# Reshaping a minibinder for cyclohexyl-isocyanide hydratase

The surface considered here, on bacterial cyclohexyl-isocyanide hydratase, is formed by several loops and two short helical stretches. It mixes aromatic and aliphatic side chains with polar and charged ones.

Target sequence: MSKTIGIIAFDRVLTAEVIGPAEVFGMAAASDWFAGAKVLIIGVEPQPTIRTEEGIRIQVDATIADDVQLDVLLVPGGNDVSHLIENPQLNAFIRKHEAAAEWVGSMCAGAFVLGGAGVLDGKQATTWFGGETRLQAQFPAIQVVHDRPVVLDQRRITANGGLVSYRAALVLLAQLTSLAHAHEVYQGLGLARLGTWEDIEATVVGVN

Starting binder sequence: NMYSSSDRLLASGKLSPEERQAIEDYLAAEKPLARQLSEAWESGDKEEAARVWAEMIEVLNEFDAEMEELQAQ

Computed backbone of the complex, before any changes:
Amino acid sequence: MSKTIGIIAFDRVLTAEVIGPAEVFGMAAASDWFAGAKVLIIGVEPQPTIRTEEGIRIQVDATIADDVQLDVLLVPGGNDVSHLIENPQLNAFIRKHEAAAEWVGSMCAGAFVLGGAGVLDGKQATTWFGGETRLQAQFPAIQVVHDRPVVLDQRRITANGGLVSYRAALVLLAQLTSLAHAHEVYQGLGLARLGTWEDIEATVVGVN
Amino acid sequence: NMYSSSDRLLASGKLSPEERQAIEDYLAAEKPLARQLSEAWESGDKEEAARVWAEMIEVLNEFDAEMEELQAQ
Repeated sequence: MSKTIGIIAFDRVLTAEVIGPAEVFGMAAASDWFAGAKVLIIGVEPQPTIRTEEGIRIQVDATIADDVQLDVLLVPGGNDVSHLIENPQLNAFIRKHEAAAEWVGSMCAGAFVLGGAGVLDGKQATTWFGGETRLQAQFPAIQVVHDRPVVLDQRRITANGGLVSYRAALVLLAQLTSLAHAHEVYQGLGLARLGTWEDIEATVVGVN
Repeated sequence: NMYSSSDRLLASGKLSPEERQAIEDYLAAEKPLARQLSEAWESGDKEEAARVWAEMIEVLNEFDAEMEELQAQ
């Protein structure tokens, strides 16, 4: 059975947290072991286009008002998700898909949105680096984990933000398929070639 | 903005030196407490977990108060 991966999008979402998972699952969908899989960008607002925090416009495939069927629901973060945490339409959408979906997850501040929907209660979870204590304070029923970029617990996946979103998506792909399949996508994305800050510095300033 | 990654905030270039120092001090204070909390959870020591948690909340509240004061200047 082919999988449908839904990624929530909204104005001021962090670009990497939408595009990273979309790219991982999209590349996987080109392979025979994940053939027919679909990635849907699902808008919270009624408009057909959102603008990311970094200024990229994304045309959504659906909105939370649409009747979609998802095997995976991912909620990215942004620099301010306070208006999303208590959004009743979004909370209803999340709870509906939590009951039906194989995996529900978040990146960055998306954990606060999932917490507002009640779908992390009793589970280990994390959020953006440095926000863990805030998550625990606001949602005492979550067992918040520190110093772990990606946390898995009982069909929930939560992660730090930014480019850690690629790591989280690869972990989830491994859970859905296999470690070997996720490794193939990791290599296809060229992630091993990113290097360190020192590599960048050496290129710019030269060693001699 | 209470939802921004500490890495992103520290790199933003919009923080005063005092704001940067407050964030760095918070991260330094929180790190050993987070390790203690993790260890208490792994060992099943609920009393130690509660004690460490109370201290972590106190550190967070002090940080929030300091940042609020700095940003009001």

All structures and binding effects described here were computed, not measured in a laboratory. The starting binder, a 73-residue helical miniprotein, had no reliable predicted binding mode. Each design added substitutions to the best binder so far, called the template, and was compared with it.

## Design 1: Ser4→Asp and Leu60→Lys

Against the target, the Ser4→Asp and Leu60→Lys variant was predicted to perform worse than the template. The substitutions put charges in the binder's N-terminal loop and third helix. Neither sequence docked convincingly, so no contacts could explain the difference, and the starting binder remained the template.

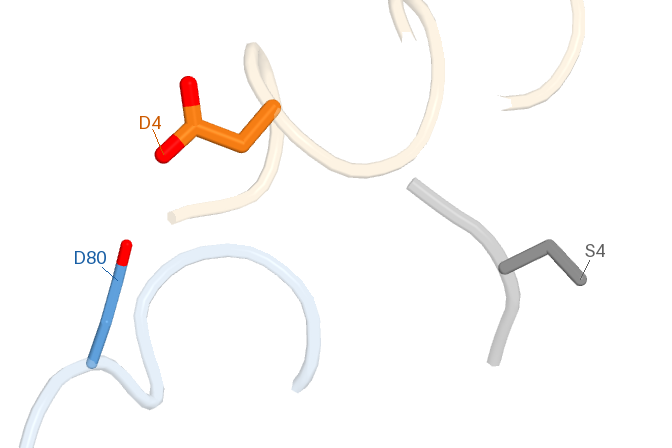
Ser4→Asp near target Asp80, with the old binder laid onto the new pose; close-ups show old side chains gray, new ones orange and target residues blue. In every panel, a dashed line is a polar contact in that particular model; a bond that most other predictions lack is treated as absent in the text.

## Design 2: Ser5→Pro and Trp53→Phe

Introducing Ser5→Pro and Trp53→Phe increased the binder's predicted affinity, and a defined binding mode emerged. Pro5, in the N-terminal loop, rested against target Cys108 and Trp128, while Phe53, in helix 3, lay on target Gln136 and Ala137. Proline stiffens loops and pairs well with aromatic rings, and phenylalanine needs less room than tryptophan. Either could have helped, and both were carried forward.

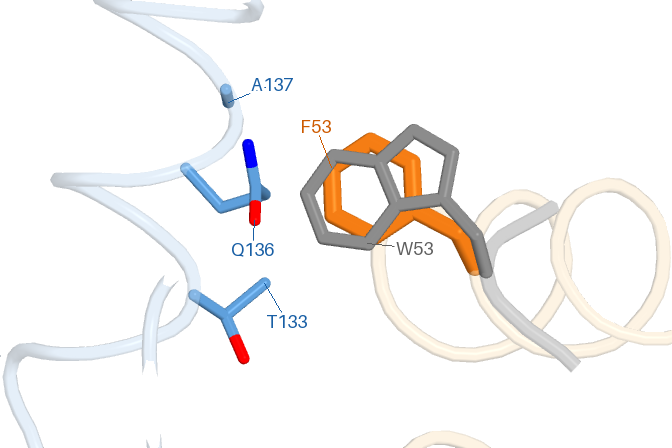
Trp53→Phe beside target Thr133, Gln136 and Ala137.

## Design 3: Lys31→Pro and Ala34→Val

Per the model, Lys31→Pro with Ala34→Val probably lowered affinity sharply. In the template's second helix, Lys31 had grazed target Asp147 and Ala34 had sat against target His146; the variant had no dependable placement. Proline cannot donate a helical backbone hydrogen bond, and a second one beside binder Pro32 may have distorted the helix, though valine's share was not separated.

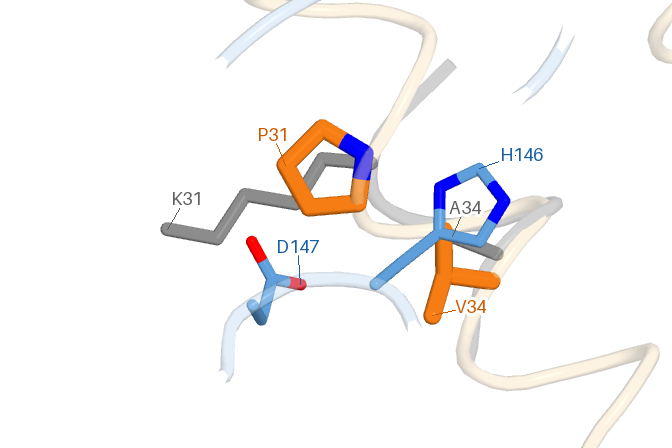
Ala34→Val and Lys31→Pro near target His146 and Asp147, with the variant laid onto the template's pose.

## Design 4: Leu60→Tyr

The Leu60→Tyr variant was predicted to perform far worse than the template. Leu60 had nestled against target Thr133 and Arg134 from helix 3, and with tyrosine the docking became uncertain. This spot probably suited a compact nonpolar side chain better than a long, rigid ring with a polar tip.

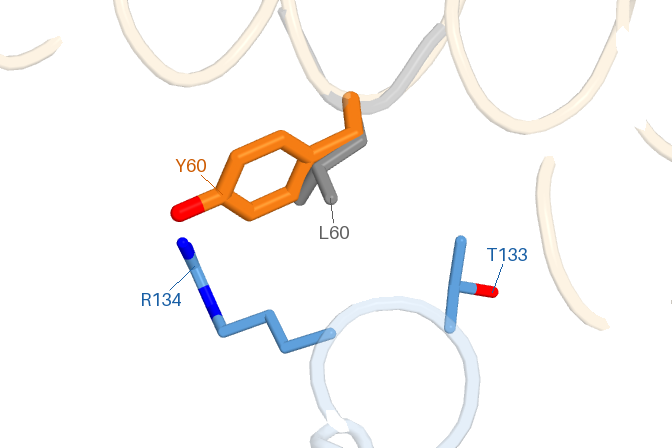
Leu60→Tyr near target Thr133 and Arg134, with the variant laid onto the template's pose.

## Design 5: Asn1→Glu, Leu27→Lys, Glu30→Asp and Phe63→Leu

Introducing Asn1→Glu, Leu27→Lys, Glu30→Asp and Phe63→Leu greatly decreased predicted affinity and left no clear binding mode. Leu27 had leaned on target Phe129, and Glu30 had hydrogen-bonded to target Thr133 and touched His146. Asn1 and Phe63 had only brushed target Asn79 and Arg134, respectively. Charging a hydrophobic contact or shortening a hydrogen-bonding side chain could each have been costly.

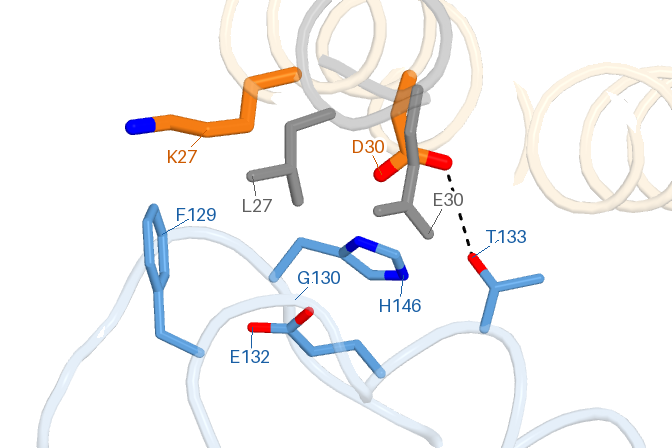
Glu30→Asp and Leu27→Lys with target Phe129, Gly130, Glu132, Thr133 and His146.

## Design 6: Asn1→Ser, Met2→Lys, Ser4→Thr and Ser38→Met

Per the model, Asn1→Ser, Met2→Lys, Ser4→Thr and Ser38→Met together probably boosted affinity. Ser1 and Thr4 both hydrogen-bonded to the backbone of target Asn79, replacing a glancing contact from Asn1 and a backbone bond from Ser4 to target Trp128. Lys2 lay along target Arg134 as methionine had. In helix 2, Met38 reached target Val145 and His146, where serine had made no lasting contact.

Elsewhere, binder Ile57 met target Ala137, while binder Asp7 left target Phe129. Better loop anchoring and a longer nonpolar side chain were both plausible contributors. All four substitutions entered the template.

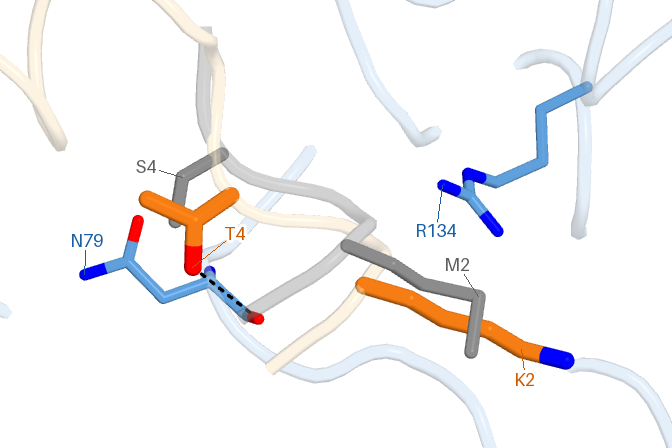
Met2→Lys and Ser4→Thr with target Asn79 and Arg134.

## Design 7: Ala22→Val

The Ala22→Val variant was predicted to outperform the template, and it was adopted. Neither residue at this helix 2 position touched the target consistently, so the contacts did not explain the gain.

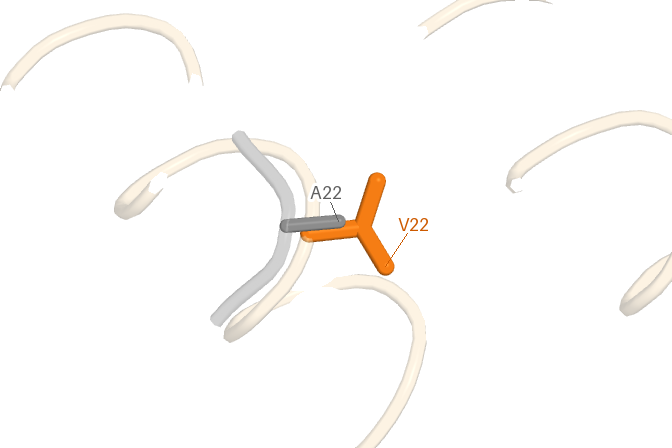
Ala22→Val, with no target residue close enough to draw.

## Design 8: Lys2→Arg, Tyr3→Phe and Glu30→Leu

Introducing Lys2→Arg, Tyr3→Phe and Glu30→Leu decreased predicted affinity steeply, and the binder no longer had a trustworthy placement. Tyr3 had lain against target Val81, Ser82, Ile85 and Phe112 while hydrogen-bonding to Gln138. Phenylalanine lacked its hydroxyl, and leucine could not reproduce Glu30's bond to target Thr133. Arginine preserved Lys2's positive charge beside target Arg134. The removal of two polar groups was a likely, but unisolated, cause.

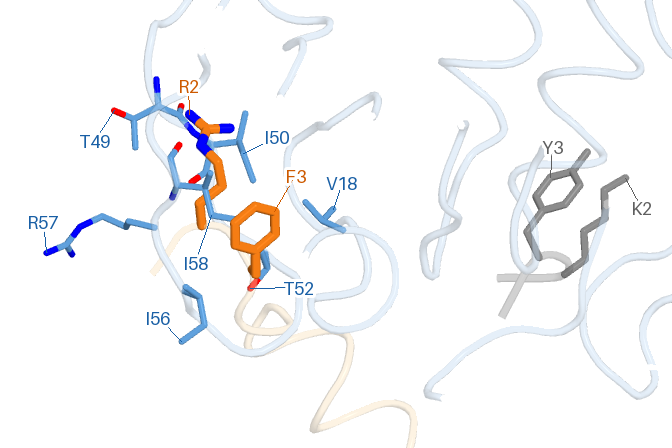
Tyr3→Phe and Lys2→Arg, with the variant laid onto the template's pose and target Val18, Thr49, Ile50, Thr52, Ile56, Arg57 and Ile58 drawn.

## Design 9: Glu42→Gln

Per the model, Glu42→Gln probably lowered affinity a great deal. It removed a negative charge late in helix 2, but neither side chain made a persistent target contact, leaving the loss unexplained.

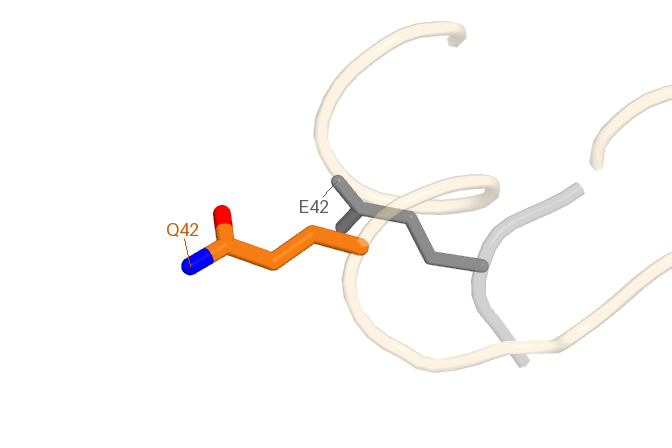
Glu42→Gln, with no target residue within drawing range.

## Design 10: Glu39→Ala

The Glu39→Ala variant was predicted to perform worse than the template. This helix 2 position also had no stable contact before or after. An indirect effect of charge was possible, but the interface offered no evidence for it.

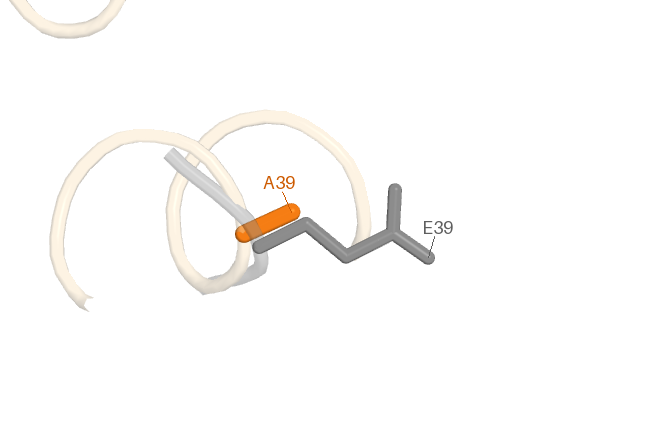
Glu39→Ala, with no target residue near enough to show.

## Design 11: Arg8→Lys

Introducing Arg8→Lys greatly decreased predicted affinity. Like arginine, the helix 1 lysine lay against target Leu14 and formed a salt bridge with Glu54. It also touched target Asn79, and binder Tyr3 gained contact with target Trp128, so the contacts alone did not account for the drop. Arginine's flat guanidinium group, which can donate several hydrogen bonds, may have held the glutamate better.

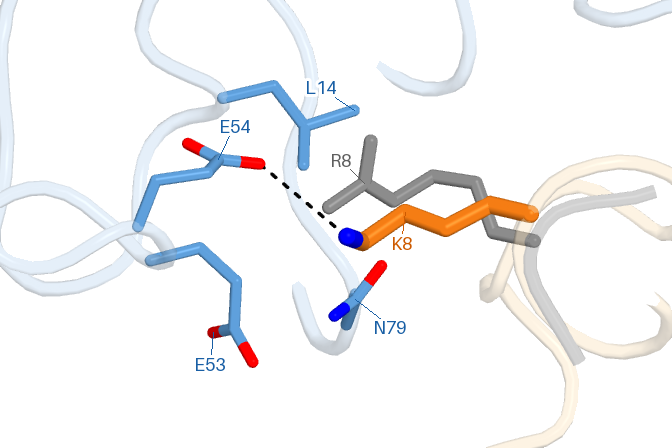
Arg8→Lys among target Leu14, Glu53, Glu54 and Asn79.

## Design 12: Tyr3→His, Met56→Ile and Ile57→Gln

Per the model, Tyr3→His, Met56→Ile and Ile57→Gln probably lowered affinity severely, and no credible docking remained. Histidine, smaller and more polar, may have fitted poorly where Tyr3 met target Val81, Ile85 and Phe112. In helix 3, glutamine replaced Ile57's nonpolar contact with target Ala137, while Met56 had only skimmed target Thr133 and His146. No single substitution could be blamed.

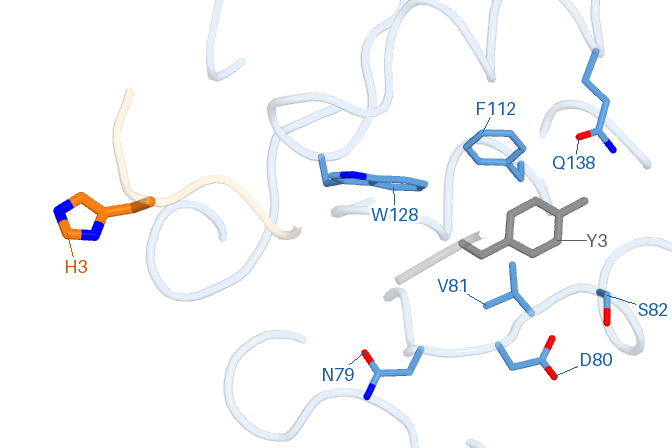
Tyr3→His with target Asn79, Asp80, Val81, Ser82, Phe112, Trp128 and Gln138, the variant laid onto the template's pose.

## Design 13: Ser6→Asn, Ile57→Val and Phe63→Tyr

The variant with Ser6→Asn, Ile57→Val and Phe63→Tyr was predicted to perform better than the template. In helix 1, the longer Asn6 hydrogen-bonded to target Trp128, which serine had scarcely reached. Val57 gave up target Ala137 for a faint contact with Thr133, and Tyr63, like phenylalanine, only brushed target Arg134.

Binder Phe53 picked up target Ala137, Ser1 bonded to target Asp80 and Tyr3 met target Arg134, while Thr4 stopped packing against target Asn79. The benefit may have come from this wider resettling. All three substitutions were kept.

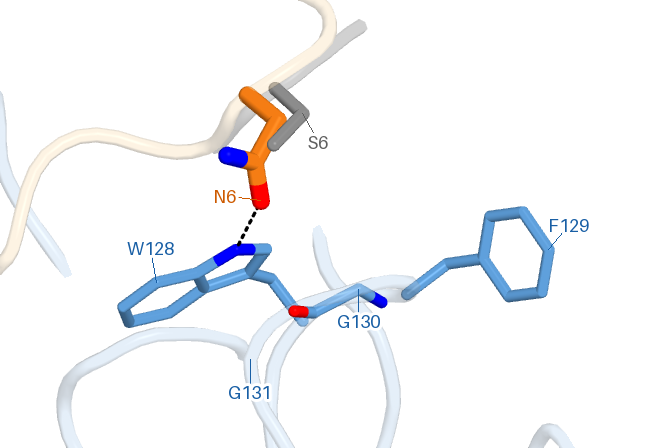
Ser6→Asn beside target Trp128, Phe129, Gly130 and Gly131.

## Design 14: Ala34→Thr

Introducing Ala34→Thr increased predicted affinity, making this the new template. Threonine stayed against target His146, which binder Leu37 now joined, and binder Met38 reached target Asp147. Ser1 regained its bond to the target Asn79 backbone, and Glu30 was no longer close to the like-charged target Glu132, although Asn6 lost its bond to target Trp128.

The slightly larger side chain may have seated helix 2 more snugly. Since threonine is branched like valine, this also pointed toward proline as the problem in design 3.

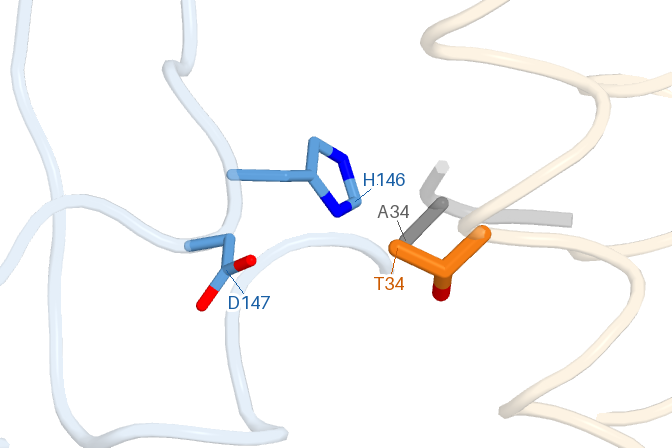
Ala34→Thr beside target His146 and Asp147.

## Design 15: Glu30→Gln, Met38→Trp and Phe53→Trp

Per the model, Glu30→Gln, Met38→Trp and Phe53→Trp probably lowered affinity substantially. Gln30 kept the bond to target Thr133, and Trp53 added Thr133 to its contacts with target Gln136 and Ala137. Trp38, however, only grazed target Val145, His146 and Arg148, whereas methionine had fitted against His146 and Asp147.

Binder Asn6 and Tyr26 gained bonds to target Trp128 and the Gly130 backbone, respectively, while Ser1 lost its bond to target Asn79. The bulky rings may have disturbed the fit, though the lost charge could also have mattered.

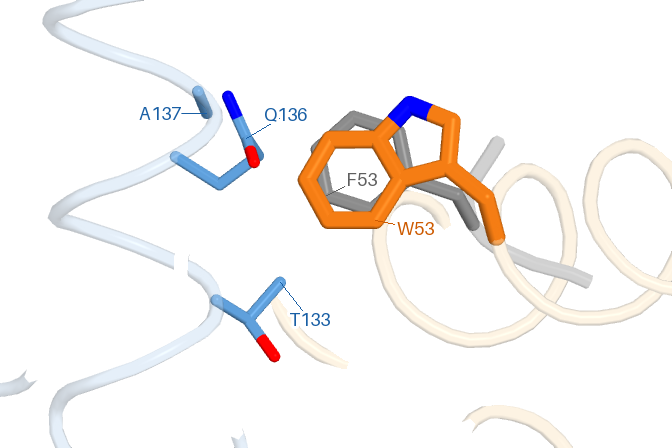
Phe53→Trp beside target Thr133, Gln136 and Ala137.

## Design 16: Arg8→Lys, Met56→Asn and Asp64→Glu

The variant with Arg8→Lys, Met56→Asn and Asp64→Glu was predicted to fall far below the template, and its placement was unreliable. Arg8→Lys had already scored poorly alone. In helix 3, glutamate lengthened the side chain that had formed a salt bridge with target Arg134, and asparagine made position 56 polar. Their separate effects remained unknown.

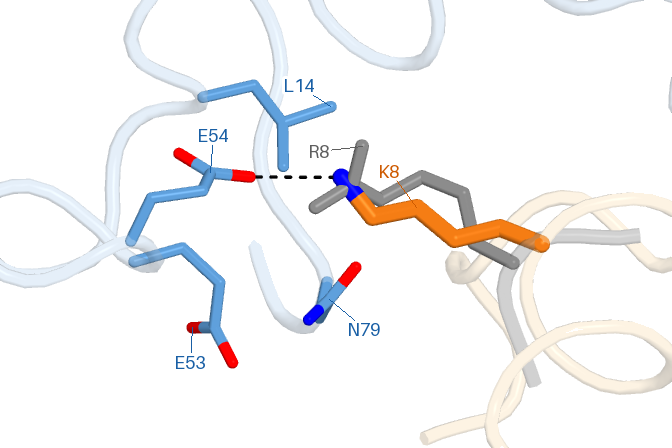
Arg8→Lys with target Leu14, Glu53, Glu54 and Asn79.

## Design 17: Glu30→Arg

Introducing Glu30→Arg decreased predicted affinity drastically and left the binding mode unresolved. Glutamate had hydrogen-bonded to target Thr133. Arginine is longer, oppositely charged and a poor hydrogen-bond acceptor, so it probably could not take that place. Design 15 had kept the bond with glutamine yet still fared poorly, so charge may have mattered too.

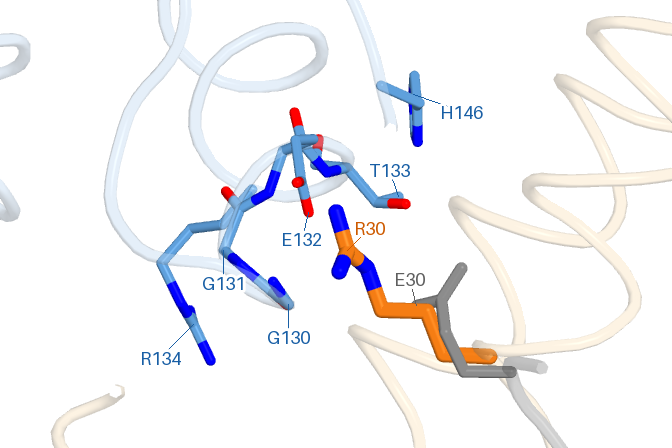
Glu30→Arg near target Gly130, Gly131, Glu132, Thr133, Arg134 and His146, with the variant laid onto the template's pose.

## Design 18: Glu24→Leu

Per the model, Glu24→Leu probably did not alter affinity appreciably. Neither side chain at this helix 2 position engaged the target steadily, and the template stayed as it was.

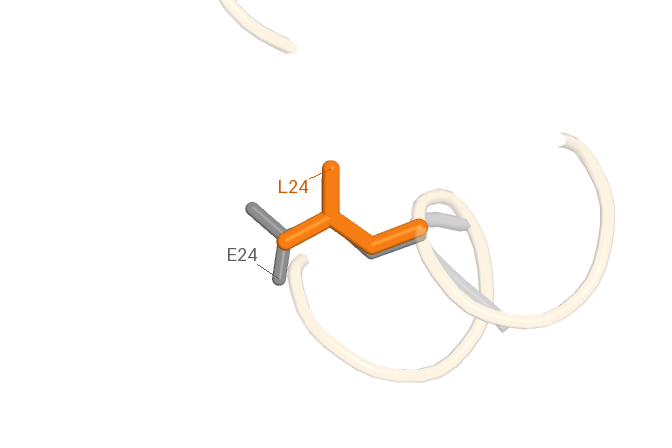
Glu24→Leu, with no target residue close enough to draw.

## The best design and what this target wants

Design 14 was the best overall, combining the substitutions of designs 2, 6, 7, 13 and 14. It had a confidently modelled interface and was predicted to bind far better than the starting binder.

Final binder sequence: SKYTPNDRLLASGKLSPEERQVIEDYLAAEKPLTRQLMEAWESGDKEEAARVFAEMVEVLNEYDAEMEELQAQ

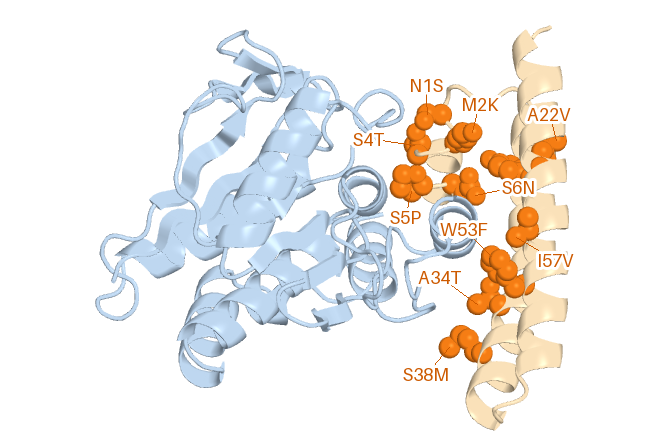
The final complex, with the target pale blue, the binder pale orange and side chains that differ from the start as orange spheres.

The predictions favored an N-terminal segment with small hydroxyl residues at positions 1 and 4 bonding around target Asn79 and Asp80, tyrosine at 3 spanning the nonpolar patch and target Gln138, and proline at 5 against target Trp128. Arginine at 8 was preferred to lysine opposite target Glu54.

Along helix 2, they favored glutamate at 30 for target Thr133, with Thr34, Leu37, Met38 and Trp41 gathered around target His146. Helix 3 supplied Phe53 against target Gln136 and Ala137, Leu60 against Thr133 and Arg134, and Asp64 to pair with Arg134. Many of these preferences came from grouped substitutions, and Leu37 and Trp41 were never varied.

The clearest things to avoid, by these predictions, were lysine at 8, arginine at 30, tyrosine at 60 and the neutral replacements tried at Glu39 and Glu42. Proline at 31, replacements for Tyr3 and tryptophan at 38 or 53 were suspect on less direct evidence.